# Mutating a nanobody against MepK

The target was the peptidoglycan L,D-endopeptidase MepK from Escherichia coli O6:H1.

Target sequence: TLSTPRPRILTLNNLHTGESIKAEFFDGRGYIQEELAKLNHFFRDYRANKIKSIDPGLFDQLYRLQGLLGTRKPVQLISGYRSIDTNNELRARSRGVAKKSYHTKGQAMDFHIEGIALSNIRKAALSMRAGGVGYYPRSNFVHIDTGPARHW

Starting nanobody, numbered sequentially rather than by an antibody scheme: EVQLVESGGGLVQPGGSLTLSCAASGSIFGIPWMAWYRQAPGKKRELVAGILEGGTTNYADSVKGRFTISRDNAKNSVYLQMNSLRAEDTAVYYCAVESPRSPYDLHWGQGTLVTVSS

Structure prediction before any mutation:
């Protein structure tokens, strides 16, 4: 390469497990596999304790989003990977759980950032046109994914 | 409108056992996920164990092999059997449930204190 872009770092709290992480997942030249593995574990299906490799593009979306928002505050993760079995069990009782959720593909997350209005997170995510964006103000989160650009 | 009532906390010697119980009431139809959390003084609340309606469980590494979570779906109740208790298990223990309306929102009980001390 002719230049090295900046390292990419994420800081998150997991609202369901109580865990915290700071991960430099990109060093300026490529993804750091050890750091991706830490993020995969952090984003795991906390209900079934199952791990899936998360699409690194999701982490890039989040990093870019924080840049647009001008914030380095930790991201408050509500939901990451959901195994198919977990998703089916939730779907049996909840109308808000999709049958073919990008959460089951390791391509989605639900989150908020304290001190940042949820509507501003939504606007920034929509401006990226990088995937799906869902707005859940009653549950206090925004959904992003690495699927086709769309919103709800 | 969901109410959670924990019971079973108390003072116990190291190596001892306790059973925590939590009953959920209110306008609810099936609870997808039920869990026990704990918060020690000066620490963040952490997940101890969780159980899906279908029976799949998850345990924090610190309690695996010593604690067992179970649930009675007919009674909307969840239980935590705590064996081989250690001083490090001293905390306020909270029952938590996800409701069908908003499975990402947790409803919390008031907490029950478990003290492990000689």
């Amino acid at each position: 390469t002719l230049s090295t872009p900046r390292p990419r770092i994420l800081t998150l709290n997991n609202l369901h497990t109580g865990e915290s992480i700071k991960a430099e997942f990109f060093d300026g030249r490529g993804y750091i596999q050890e750091e991706l593995a830490k993020l995969n574990h952090f984003f795991r299906d906390y209900r079934a304790n199952k791990i899936k490799s998360i699409d690194p593009g999701l982490f890039d979306q989040l990093y870019r989003l924080q840049g647009l928002l001008g914030t380095r505050k930790p991201v408050q993760l509500i939901s990451g990977y959901r195994s198919i079995d977990t998703n089916n069990e939730l779907r049996a009782r909840s109308r808000g759980v999709a049958k073919k959720s990008y959460h089951t593909k390791g391509q989605a997350m639900d989150f908020h950032i304290e001190g940042i209005a949820l509507s501003n997170i939504r606007k920034a995510a929509l401006s990226m046109r990088a995937g799906g964006v869902g707005y859940y103000p009653r549950s206090n989160f925004v959904h992003i994914d690495t699927g086709p650009a769309r919103h709800w | 409108e969901v109410q959670l009532v924990e019971s079973g906390g108390g003072l116990v010697q190291p190596g001892g056992s306790l059973t925590l119980s939590c009953a959920a009431s209110g306008s609810i139809f099936g609870i997808p996920w039920m869990a026990w959390y704990r918060q020690a003084p000066g620490k963040k609340r952490e997940l101890v164990a969780g159980i899906l309606e279908g029976g799949t469980t998850n345990y924090a590494d610190s309690v695996k092999g010593r604690f067992t979570i179970s649930r009675d779906n007919a009674k909307n109740s969840v239980y935590l059997q705590m064996n081989s208790l250690r001083a490090e298990d001293t905390a306020v223990y909270y029952c938590a449930v996800e409701s069908p309306r908003s499975p990402y929102d947790l409803h919390w009980g008031q907490g029950t204190l478990v003290t492990v001390s000689s």

All structures and effects on binding were computational predictions, not measurements.

## 1. Ile28Val + Gly54Ser + Glu98Met + Pro100Tyr

In the nanobody's CDR3, Glu98 bonded to target Tyr46 and Arg47, and Pro100 contacted target Arg93 and Ser94. Gly54 in CDR2 made a backbone hydrogen bond to target Glu89, while Ile28 in CDR1 had no lasting contact.

The model found this variant slightly more likely to bind, and it became the reference. Ser54 added a side-chain bond to target Glu89, Met98 packed against target Leu90, and Tyr100 lay against target Arg93. Together these may have outweighed Glu98's lost salt bridge.

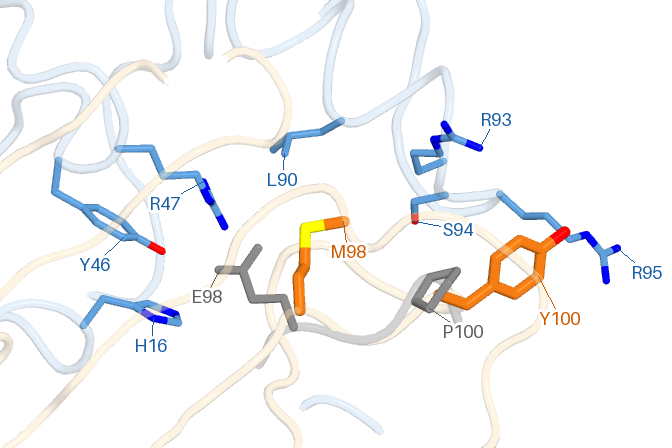
Glu98Met + Pro100Tyr near target Tyr46, Arg47, Leu90 and Arg93, with old side chains gray, new ones orange and target residues blue. These views use one predicted model apiece and draw its polar contacts as dashes; the text goes by what most predictions agree on, which may be fewer bonds.

## 2. Trp33Phe + Glu53Arg + Asn58Gly + Ser102Asn

Trp33 in CDR1 rested against target Tyr46 and Arg47. In CDR2, Glu53 formed a salt bridge with target Arg93, and Asn58 bonded to the backbone of target Tyr46. Ser102 in CDR3 grazed target Ser139.

Predicted binding became far less likely. Phe33 kept its partners and Asn102 bonded to target Ser139, but Gly58 lost its bond. Arg53 paired with target Glu89 yet sat near target Arg93, suggesting charge repulsion.

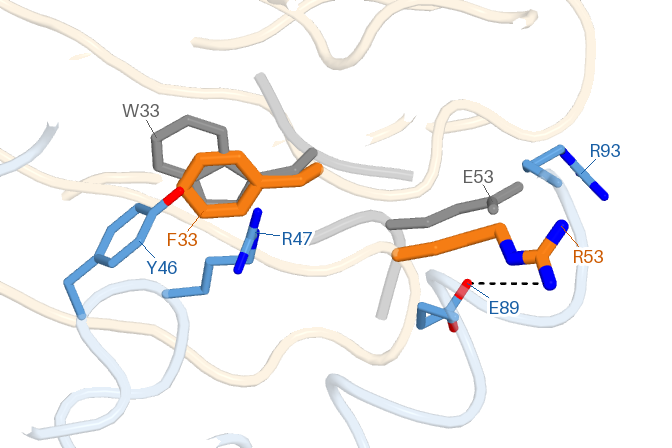
Glu53Arg + Trp33Phe with target Tyr46, Arg47, Glu89 and Arg93.

## 3. Glu53Arg + Asn58Ser + Tyr100Leu + Asp105Arg

Glu53 and Tyr100 both engaged target Arg93, Asn58 contacted target Tyr46 and Asn49, and Asp105 in CDR3 brushed target Ser139.

By the model, this variant was less likely to bind than the reference. Ser58 preserved the asparagine's contacts, Leu100 made a backbone bond to target Ser94, and Arg105 found no partner. The cost probably arose at target Arg93, which lost the tyrosine and faced another positive charge.

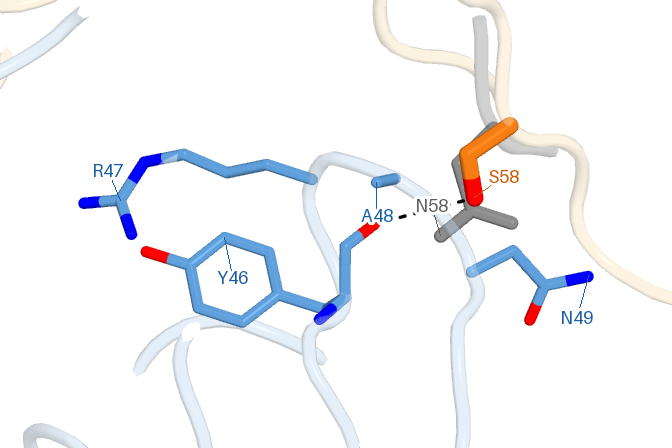
Asn58Ser beside target Tyr46, Ala48 and Asn49.

## 4. Leu52Phe + Glu53Asp + Ser99Asn + Tyr104Leu

Leu52 in CDR2 packed against target Arg47 and Glu89, beside Glu53's salt bridge. In CDR3, Ser99 had no steady partner, while Tyr104 touched target Ile78 and Phe141 and bonded to target Arg82 and Asp110.

The model judged binding far less likely and could not place the nanobody reliably, so no particular contact could be blamed.

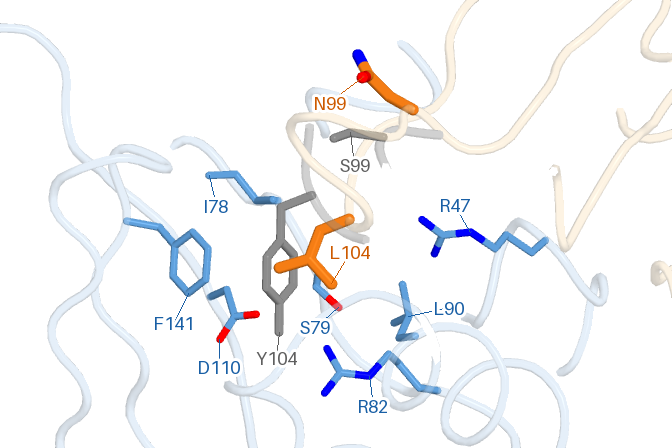
Tyr104Leu + Ser99Asn with target Ile78, Arg82, Asp110 and Phe141.

## 5. Pro32Phe + Asn58Ala

Pro32 in CDR1 touched target Arg93. Asn58 bonded to target Tyr46 and lay against target Asn49.

The predicted likelihood of binding was essentially unchanged, and the reference stayed. Phe32 reached target Arg47 and Leu90, while Ala58 kept only the packing. The hydrogen bond was perhaps dispensable, or the new ring compensated.

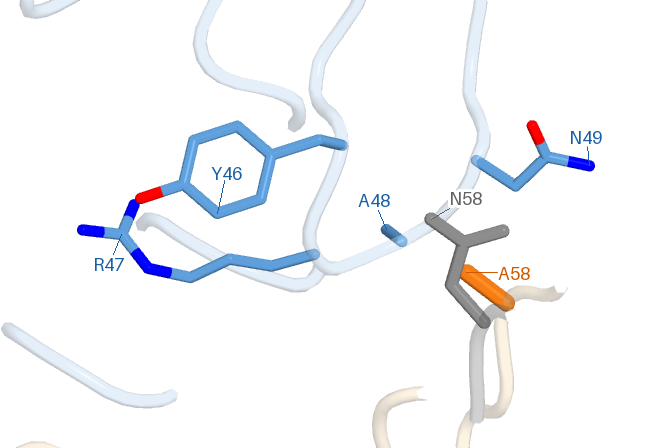
Asn58Ala beside target Tyr46, Ala48 and Asn49.

## 6. Met98Ile + Tyr100Leu

Met98 and Tyr100 lay against target helix residues Leu90 and Arg93, respectively.

This pair made binding far less likely in the model. Both replacements kept those partners, with Ile98 adding target Arg47 and Leu100 adding target Leu90, so local contacts did not explain the drop. Elsewhere, framework Leu47 lost a backbone bond to target Thr17, possibly reflecting a shifted fit.

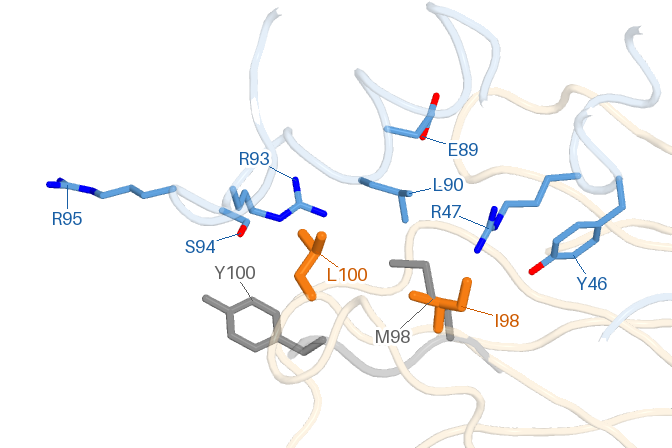
Tyr100Leu + Met98Ile with target Arg47, Leu90 and Arg93.

## 7. Trp33Tyr + Thr57Glu + Leu106Thr

Trp33 covered target Tyr46 and Arg47, Thr57 in CDR2 grazed that arginine, and Leu106 in CDR3 packed against target His16.

The variant was predicted to be far less likely to bind. Tyr33 retained both partners, but neither Glu57 nor Thr106 held a contact. A smaller ring and lost hydrophobic packing may both have contributed.

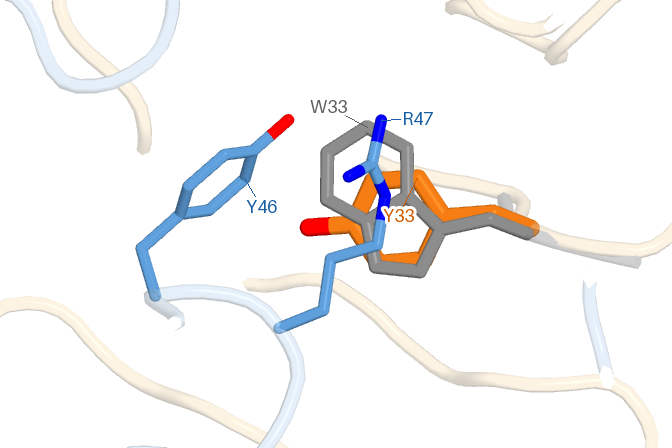
Trp33Tyr against target Tyr46 and Arg47.

## 8. Phe29Ser + Asn58Ala + Pro103Ile

Phe29 in CDR1 skimmed target Arg93, Asn58 contacted target Tyr46 and Asn49, and Pro103 in CDR3 met target Arg47, Gly96 and Val97.

Binding became more likely by the model, making this the new reference. Ile103 packed against target Leu90 and Val97, and Ala58 against target Ala48 and Asn49, while Ser29 stayed peripheral. Isoleucine plausibly suited its hydrophobic neighbours, although its effect was not isolated.

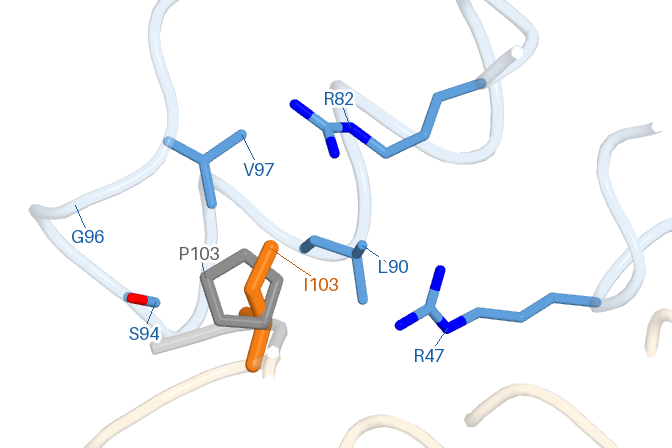
Pro103Ile among target Arg47, Leu90, Gly96 and Val97.

## 9. Ser29Glu + Leu52Tyr + Thr56Tyr + Tyr100Met

Ser29 and Tyr100 lightly touched target Arg93. In CDR2, Leu52 met target Arg47 and Glu89, and Thr56 met target Ala48.

The model rated this combination far less likely to bind, and its placement was uncertain. Two added rings might have crowded CDR2, but there were no dependable contacts to confirm this.

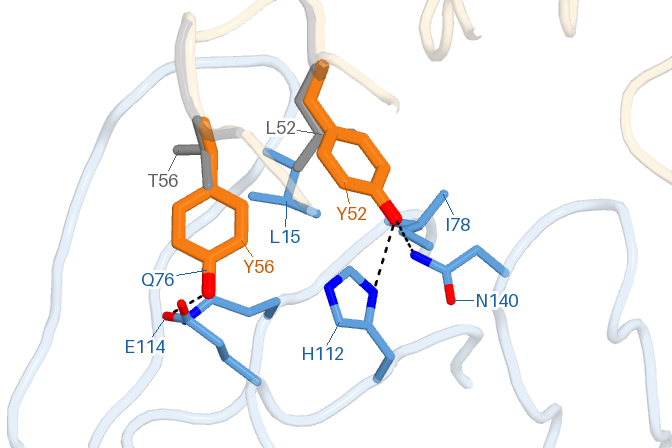
Leu52Tyr + Thr56Tyr, with the old binder laid onto the new pose near target Gln76, Ile78 and His112.

## 10. Thr56Ile + Thr57Ala

Thr56 rested on target Ala48, while Thr57 only brushed target Arg47 and Ala48.

Together the mutations left the nanobody less likely to bind, by the model. Ile56 kept its partner and Ala57 remained marginal, offering little explanation. Elsewhere, framework Tyr37 lost its packing against target His16, as did Leu52 against target Arg47.

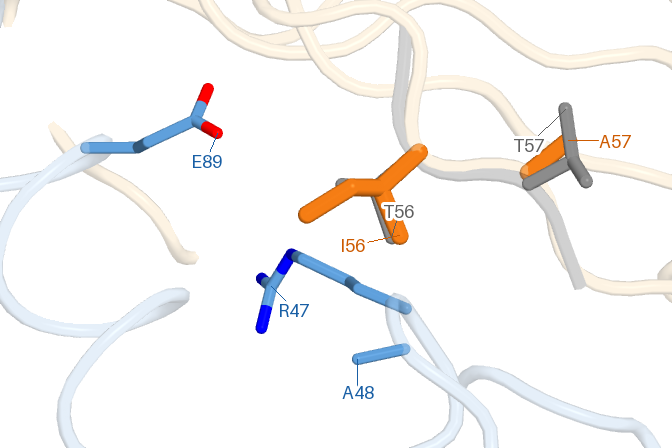
Thr56Ile + Thr57Ala near target Arg47, Ala48 and Glu89.

## 11. Thr57Ala + Arg101Glu + Ser102Asn + Asp105Lys

Thr57 grazed target Arg47 and Ala48, and Ser102 grazed target Ser139. Arg101 and Asp105 in CDR3 lacked stable contacts.

Predicted to be slightly more likely to bind, this variant became the reference. None of the new residues gained a firm contact, so any benefit was probably indirect. Ser29 acquired a backbone bond to target Arg93, and Met98 switched from target Leu90 to Arg47.

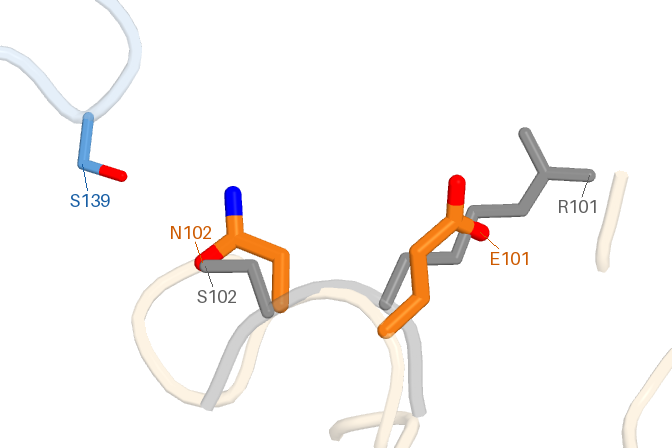
Ser102Asn + Arg101Glu with target Ser139.

## 12. Trp33Asp + Tyr104Val

Trp33 lay against target Tyr46 and Arg47, and Tyr104 against target Ile78, Ser139 and Phe141.

Binding was far less likely according to the model, which found no convincing arrangement for the complex. Replacing two broad aromatic side chains with small ones presumably removed too much packing surface.

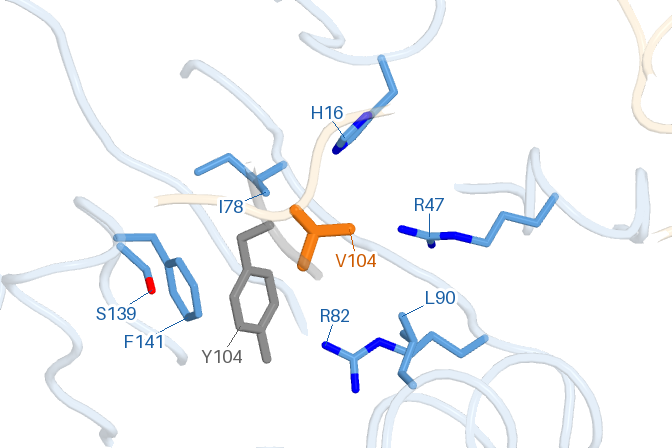
Tyr104Val with target Ile78, Ser139 and Phe141.

## 13. Ala58Asn + Met98Glu + Ile103Leu + Tyr104Ser

Ala58 touched target Ala48 and Asn49, and Met98 touched target Arg47. Ile103 met target Leu90 and Val97, while Tyr104 met target Ile78, Ser139 and Phe141.

The model considered the variant slightly less likely to bind. Leu103 lost target Val97 and Ser104 lost target Ile78. New polar contacts may have softened this: Ser104 bonded to target Ser139, Asn58 and Glu98 bonded to target Tyr46, and Glu98 regained its salt bridge.

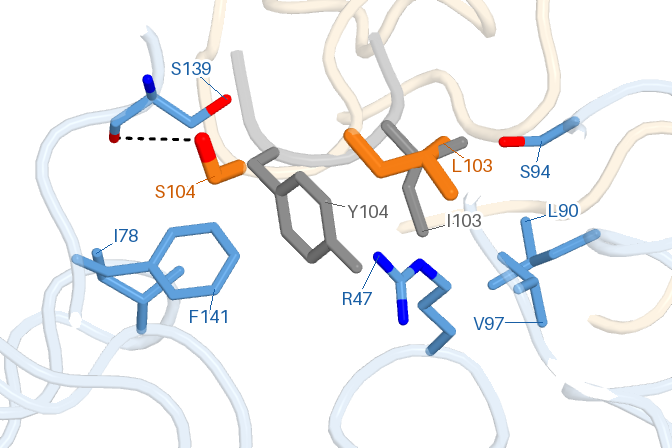
Tyr104Ser + Ile103Leu with target Ile78, Leu90, Val97, Ser139 and Phe141.

## 14. Pro32Asp + Thr56Val + Ala58Thr + Tyr100Gln

Pro32 and Tyr100 packed against target Leu90, with the tyrosine also contacting target Arg93 and Ser94. Thr56 and Ala58 shared target Ala48.

These mutations made predicted binding far less likely and left the pose unresolved. Polar replacements beside a leucine may have been unfavorable, though no reliable contacts supported that reading.

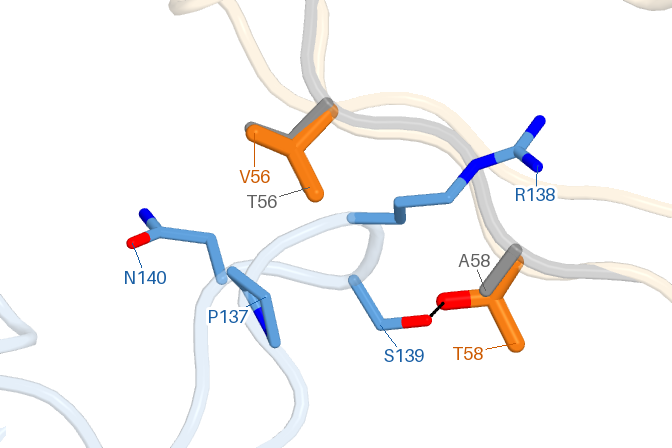
Thr56Val + Ala58Thr, with the old binder laid onto the new pose near target Pro137, Arg138, Ser139 and Asn140.

## 15. Trp33Tyr + Glu53Arg + Tyr104Gln

Trp33 contacted target Tyr46 and Arg47, Glu53 paired with target Arg93, and Tyr104 touched target Ile78, Ser139 and Phe141.

The result was far less likely to bind in the model. Tyr33 kept its partners, and Gln104 retained most of its own while bonding to target His16 and Asp110. Arg53 again put like charges together at target Arg93, making it a plausible cause.

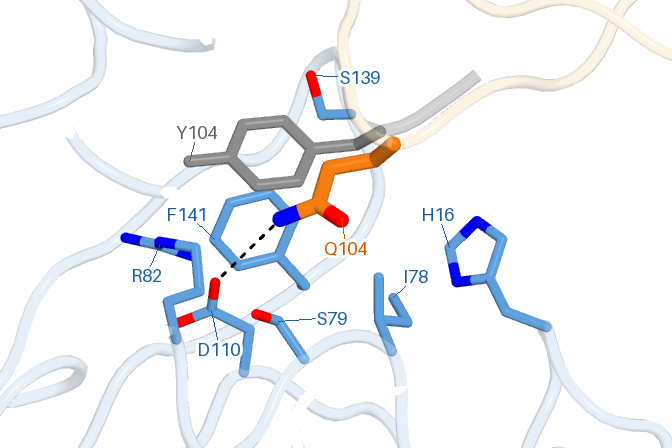
Tyr104Gln among target His16, Ile78, Asp110 and Phe141.

## 16. Pro32Ala + Thr56Ile

Pro32 sat against target Leu90, and Thr56 against target Ala48.

The model found binding slightly more likely, and both mutations entered the reference. Ala32 loosened its contact, Ile56 kept its partner, and Ile103 regained a backbone bond to target Arg47. Since Thr56Ile had accompanied a decline in variant 10, the outcome apparently depended on the other mutations present.

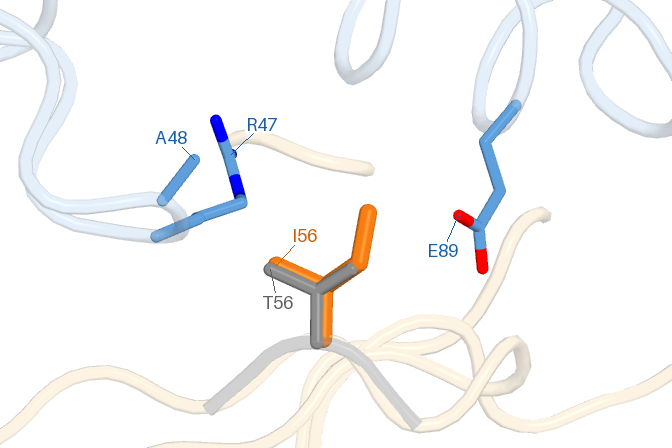
Thr56Ile near target Arg47, Ala48 and Glu89.

## 17. Trp33Phe + Glu53Arg + Met98Glu + Tyr104Pro

Trp33 and Met98 shared target Arg47, Glu53 paired with target Arg93, and Tyr104 covered target Ile78, Ser139 and Phe141.

By the model, binding was far less likely. Phe33 kept its contacts and Glu98 formed a salt bridge with target Arg47. That apparently could not offset Pro104 losing the tyrosine's packing and Arg53 facing target Arg93.

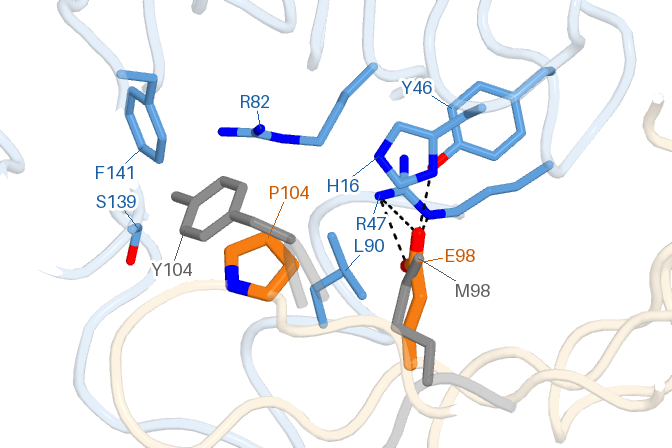
Tyr104Pro + Met98Glu with target Tyr46, Arg47, Ser139 and Phe141.

## The final design and what MepK favors

Variant 16 was the best overall, predicted to be far more likely to bind than the start. It carried Ile28Val + Phe29Ser + Pro32Ala + Gly54Ser + Thr56Ile + Thr57Ala + Asn58Ala + Glu98Met + Pro100Tyr + Arg101Glu + Ser102Asn + Pro103Ile + Asp105Lys.

Final sequence: EVQLVESGGGLVQPGGSLTLSCAASGSVSGIAWMAWYRQAPGKKRELVAGILESGIAAYADSVKGRFTISRDNAKNSVYLQMNSLRAEDTAVYYCAVMSYENIYKLHWGQGTLVTVSS

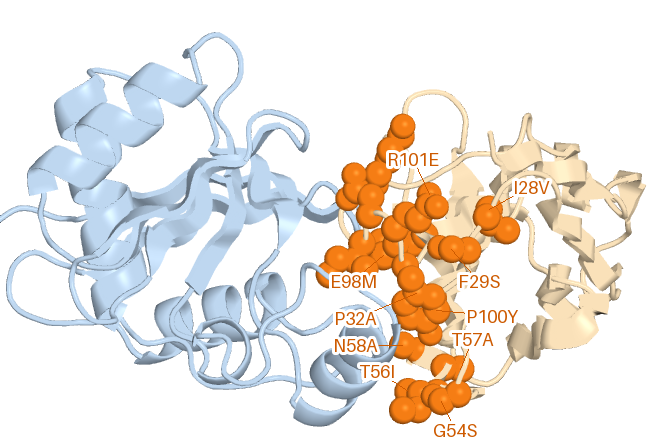
The final complex, with the target pale blue, the binder pale orange and side chains that differ from the start as orange spheres.

Because mutations always came in groups, preferences at single positions are inferences. Along the target helix, the predictions favored an acidic Glu53 and an aromatic Tyr100 at target Arg93, a small hydrogen-bonding Ser54 at target Glu89, and a hydrophobic Ile103 at target Leu90.

Against the target loop from Tyr46 to Asn49, they favored the large ring of Trp33 with nonpolar Leu52, Ile56, Ala58 and Met98. Aromatic Tyr104 suited target Ile78 and Phe141, while framework Tyr37 and Leu47 joined Leu106 at target His16 and Thr17.

The predictions disfavored combinations that put arginine at binder position 53, put a ring at 52, shrank Trp33 or replaced Tyr100. Replacing Tyr104 also always accompanied a decline, though only a slight one in the serine variant.